Q: The target is a PIN domain-containing protein: MIILDTSSVLAIARGHRKLLRVADNAAASPFRHLLVPALCLMQAEITDAGSGMSALALPGIDIEPLDTVSSVAVATMVRDGLGGPDVCHALYASLPSPQRPQTDLILTDREDDYPPGTVTVDIDDDRLDD

The starting binder is a nanobody: EVQLLESGGGLVQPGGSLRLSCAASGFTISDKWMSWVRQAPGKGPEWVSGIMSVRDNTYYAASVKGRFTISRDNSKNTLYLQMNSLRAEDTAVYYCARLFKKGKVADAYPRGQGTLVTVSS

How does it sit on the target?

A: All structures and outcomes here are computed predictions, with no laboratory measurement behind them. Numbering runs sequentially along each chain, not by an antibody scheme.

The binder's CDR2 lies against a largely hydrophobic target patch including Met77, Tyr92 and Leu95. Binder Trp33, Trp47 and Tyr59 cover the target loop from Pro115 to Thr118. In CDR3, Arg98 forms a salt bridge with target Asp80.

Q: Binder Tyr59, in CDR2, rests against target Gly117 and Thr118. Is it true that Y59R would leave binding unaffected?

A: No, predicted binding rises, and Y59R is carried forward. Arginine keeps that packing and hydrogen-bonds to target Thr118 and the Pro116 backbone. Its long side chain, tipped with hydrogen-bond donors, probably suits the loop's exposed oxygens.

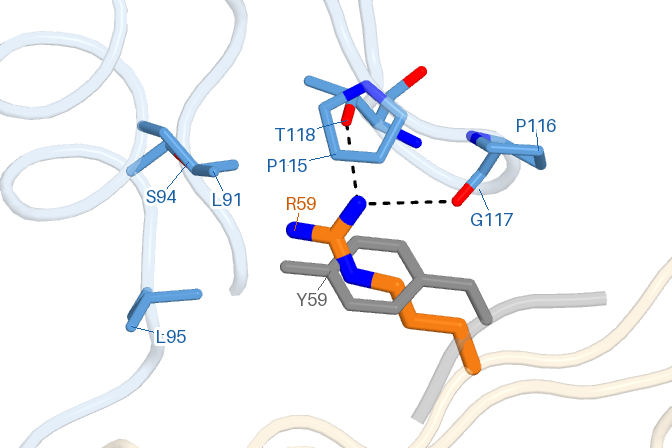
Y59R, with the old side chain gray, the new one orange, and target residues including Pro116, Gly117 and Thr118 blue. Dashes in these pictures mark polar contacts in a single prediction; only those that persist from model to model count as bonds in the text.

Q: Binder Asn57, also in CDR2, touches target Leu95. In short, what is the expected effect of N57H?

A: It is expected to diminish binding greatly, so asparagine stays. This variant cannot be placed reliably on the target, leaving no contacts to explain the drop.

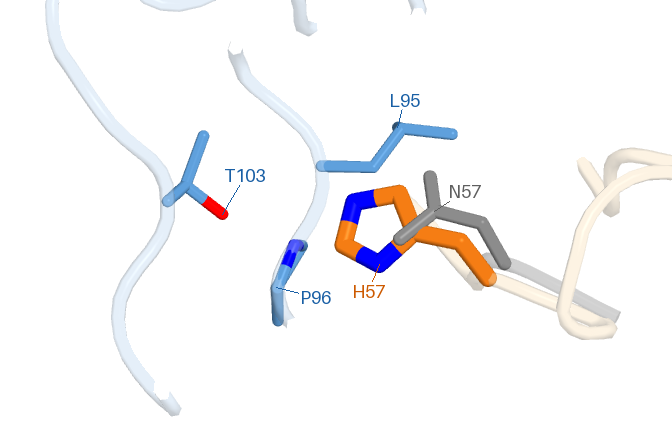
N57H beside target Leu95 and Pro96.

Q: Binder Trp33, in CDR1, lies against target Leu82 and Pro115, and its backbone bonds to Asp80. True or false: with W33Y, the binder no longer binds as well as the best design so far.

A: False; it is predicted to bind better, making Y59R+W33Y the best design so far. Tyrosine preserves those contacts and adds a hydrogen bond to the target's Pro116 backbone. The site seems to suit an aromatic ring with a polar tip.

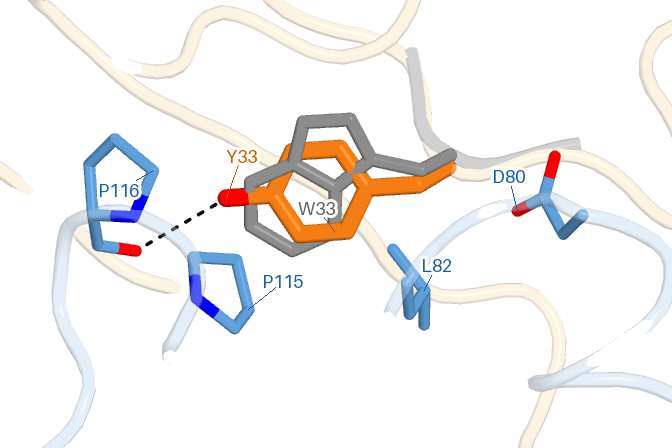
W33Y with target Asp80, Leu82, Pro115 and Pro116.

Q: Binder Arg59 now bonds to target Pro116 and Thr118 and touches Gly117. Is binding worse or better with R59L?

A: Far worse in the prediction, so arginine stays. Leucine touches only Gly117, and binder Tyr33 and Arg55 also lose hydrogen bonds to the target backbone. Together with the tyrosine comparison, this suggests that the position rewards polar reach beyond simple packing.

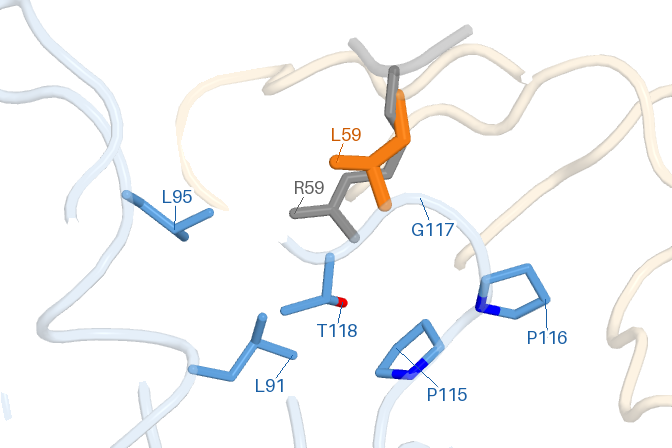
R59L facing target Pro116, Gly117 and Thr118.

Q: Binder Arg98, in CDR3, pairs with the charge of target Asp80 and bonds to its backbone. What does R98G do to affinity?

A: It lowers predicted affinity sharply and is not kept. No dependable bound arrangement emerges, but glycine has no side chain, so losing the salt bridge is a plausible cause.

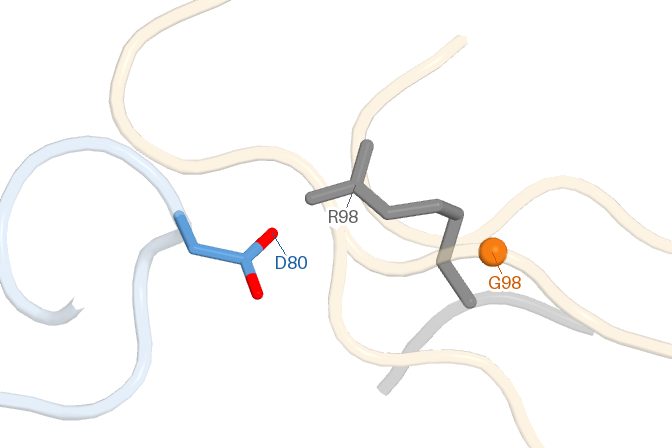
R98G near target Asp80, with the variant laid onto the earlier design's pose.

Q: At that same contact with target Asp80, does R98N favour binding or disfavour it?

A: It disfavours modelled binding, and Arg98 remains. Asparagine only grazes Asp80. It is polar but short and neutral, so both replacements point to a need for length and positive charge.

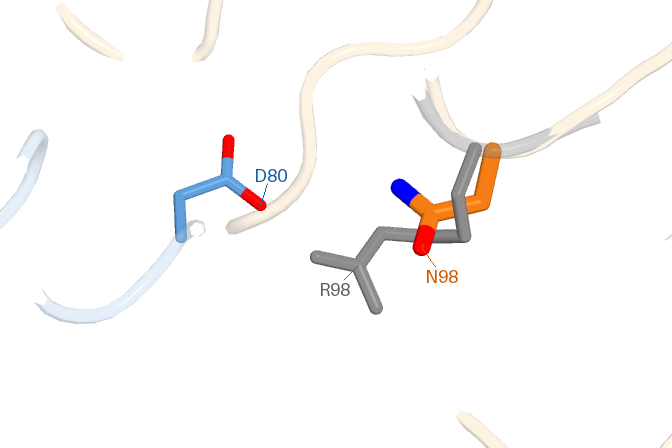
R98N beside target Asp80.

Q: Binder Lys101, in CDR3, leans on target Asp113 and bonds to its backbone. Is it true that K101L would leave binding unaffected?

A: No, computed binding drops steeply, so lysine stays. Leucine loses Asp113 and merely brushes target Gly81. A new salt bridge between binder Lys102 and target Asp112 does not compensate. This acidic stretch probably suits an amine better than a hydrocarbon.

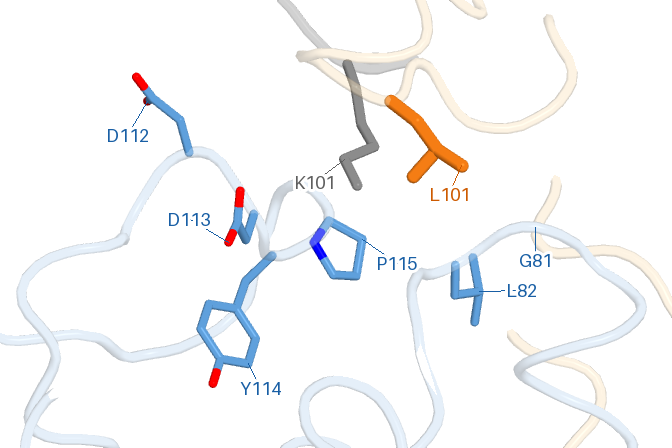
K101L among target Gly81, Asp112 and Asp113.

Q: Back at binder Asn57, against target Leu95, what effect is expected from N57A?

A: Weaker predicted binding, so it is set aside. Alanine still touches Leu95, but binder Tyr33 and Arg59 lose their hydrogen bonds to target Pro116. Position 57 may influence how nearby side chains settle.

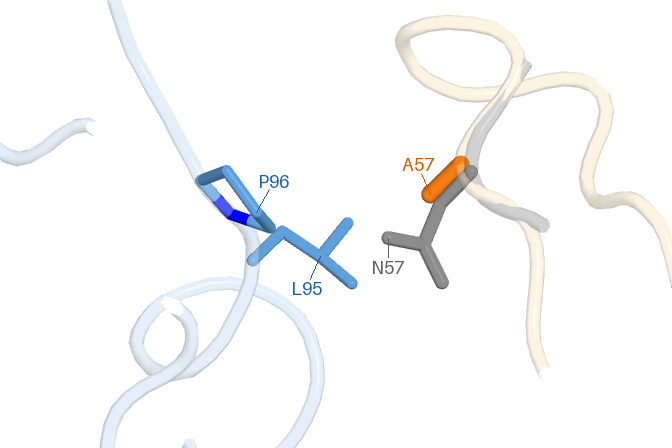
N57A next to target Leu95 and Pro96.

Q: Binder Lys32, in CDR1, makes only glancing contact with target Asp80. True or false: K32N binds less well than the best design so far.

A: True, it is predicted to bind far less well, and lysine is retained. Asparagine is just as marginal a contact, but the Arg98 salt bridge and Tyr33 backbone bond from the binder to Asp80 disappear, although binder Ser53 gains a bond there. Lysine's charge may help organize the interface around this aspartate.

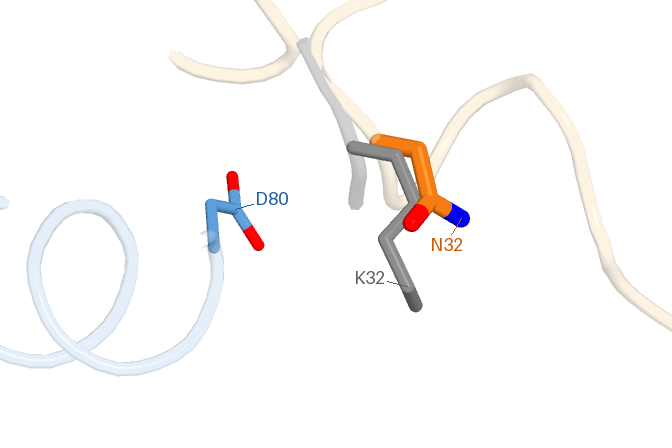
K32N near target Asp80.

Q: Is binding worse or better with N57V, at the binder's contact with target Leu95?

A: Worse, as modelled, so Asn57 stays. Valine touches target Leu95 and Pro96, but binder Arg55 loses target Tyr92, and binder Val54 loses target Ala73. The added local packing seems to come at the expense of the rest of CDR2.

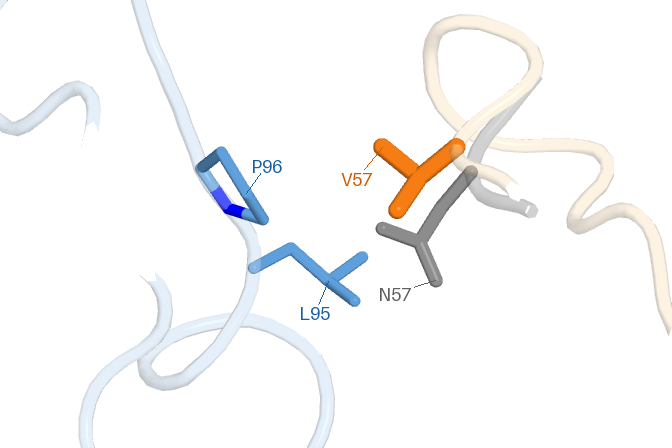
N57V with target Leu95 and Pro96.

Q: Binder Phe100, in CDR3, scarcely reaches target Pro116. What does F100R do to affinity?

A: It raises predicted affinity, making Y59R+W33Y+F100R the best design so far. Arginine settles against target Gly81 and Leu82, while binder Lys102 gains contact with target Pro115. No new salt bridge appears, so a closer fit of CDR3 is a likely reason, perhaps helped by the acidic surroundings.

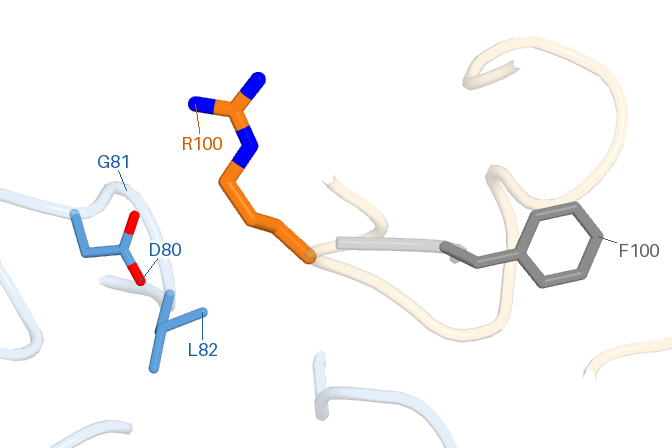
F100R with target Asp80, Gly81 and Leu82, the old binder laid onto the new pose.

Q: In this design, binder Asn57 still touches target Leu95. What is the expected effect of N57H here?

A: Essentially none on predicted binding, and asparagine is kept. Histidine lies against target Leu95 and Pro96, while binder Arg55 loses its bond to the Leu95 backbone. The same mutation fares very poorly without W33Y+F100R, so stronger support elsewhere may make it tolerable, though neither mutation alone can be credited.

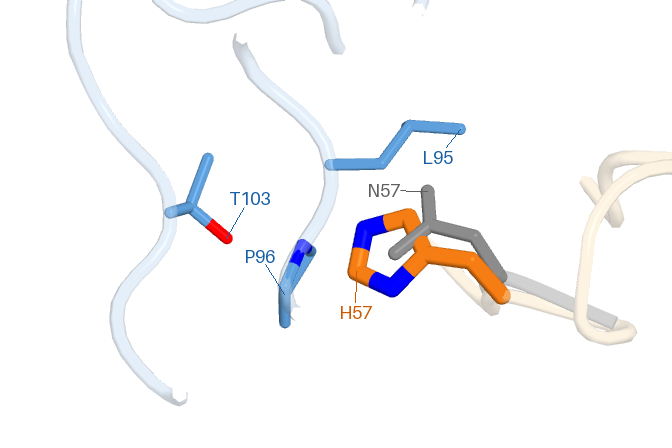
N57H alongside target Leu95, Pro96 and Thr103.

Q: Binder Lys102, in CDR3, pairs backbone to backbone with target Asp112 and Tyr114. It also lies along Asp112, Pro115 and Thr118, bonding to Thr120 and the Thr118 backbone. Does K102V favour binding or disfavour it?

A: It is predicted to disfavour it and is dropped. Valine keeps the backbone pairing and touches target Asp112 and Pro116, but loses the threonines. Lysine's length and terminal amine probably supply what the backbone alone cannot.

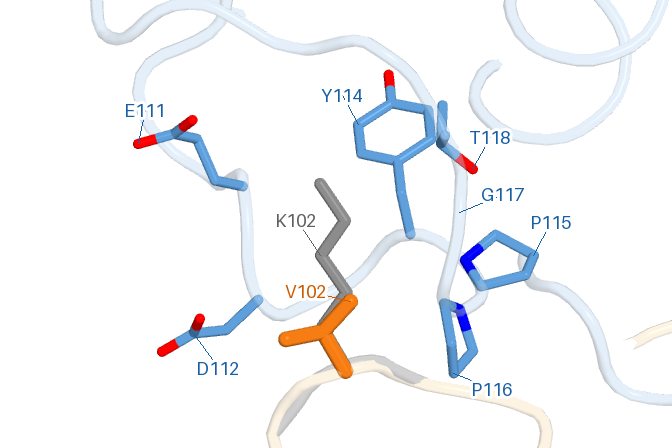
K102V with target Asp112, Tyr114, Pro116, Thr118 and Thr120.

Q: Binder Lys32 now rests against target Asp80. True or false: K32H binds less well than the best design so far.

A: True, computed binding weakens, so Lys32 stays. Histidine keeps the contact and even adds a hydrogen bond to Asp80. Since histidine is mostly neutral and asparagine is uncharged, both variants suggest that positive charge matters here.

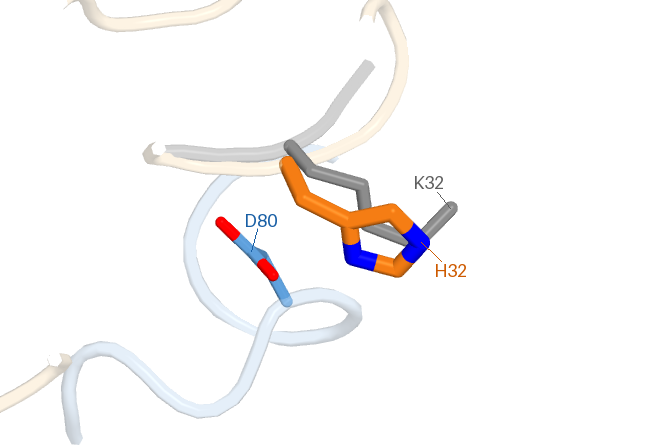
K32H beside target Asp80.

Q: Binder Arg55, in CDR2, touches target Tyr92 and Ser97, and bonds to Tyr92 and the backbones of Leu95 and Pro96. Is binding worse or better with R55K?

A: Neither; predicted binding is about the same, and arginine stays. Lysine lies against Tyr92 and Leu95 and keeps the Pro96 bond. A long, positive side chain seems sufficient without all of arginine's hydrogen bonds.

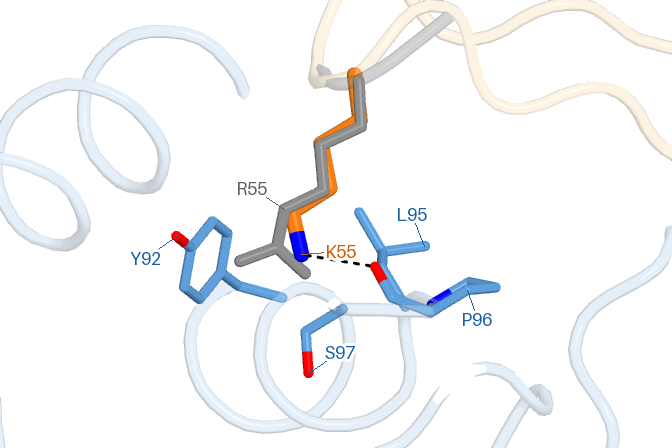
R55K among target Tyr92, Leu95, Pro96 and Ser97.

Q: Which design is best overall?

A: W33Y+Y59R+F100R, which has a confidently modelled interface and is predicted to bind far better than the start. Its sequence is: EVQLLESGGGLVQPGGSLRLSCAASGFTISDKYMSWVRQAPGKGPEWVSGIMSVRDNTRYAASVKGRFTISRDNSKNTLYLQMNSLRAEDTAVYYCARLRKKGKVADAYPRGQGTLVTVSS

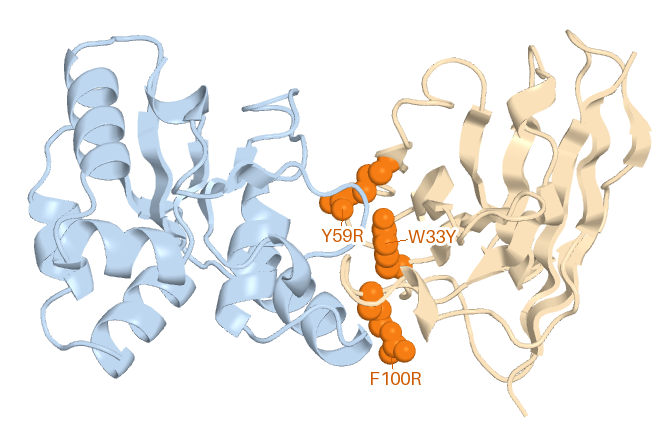
The whole final complex, with the target pale blue, the binder pale orange, and the side chains changed by W33Y+Y59R+F100R as orange spheres.

Q: What does this target want from a binder?

A: The predictions favour long, positive side chains at its acidic sites: binder Arg98 and Lys32 at target Asp80, and binder Lys101 at target Asp113. Along the target's Pro115 to Thr120 stretch, they favour side chains that both pack and donate hydrogen bonds, as binder Tyr33, Arg59 and Lys102 do. Arginine also suits binder position 100, against target Gly81 and Leu82, while arginine or lysine serves at 55. Binder Trp47, Met52 and Val54 provide hydrophobic packing, though no variant tests them.

The predictions argue against shortening or neutralizing binder positions 32 and 98, and against aliphatic replacements at 59, 101 and 102. At 57, asparagine is the safest choice: alanine and valine cost contacts elsewhere, and tolerance of histidine depends on the rest of the binder.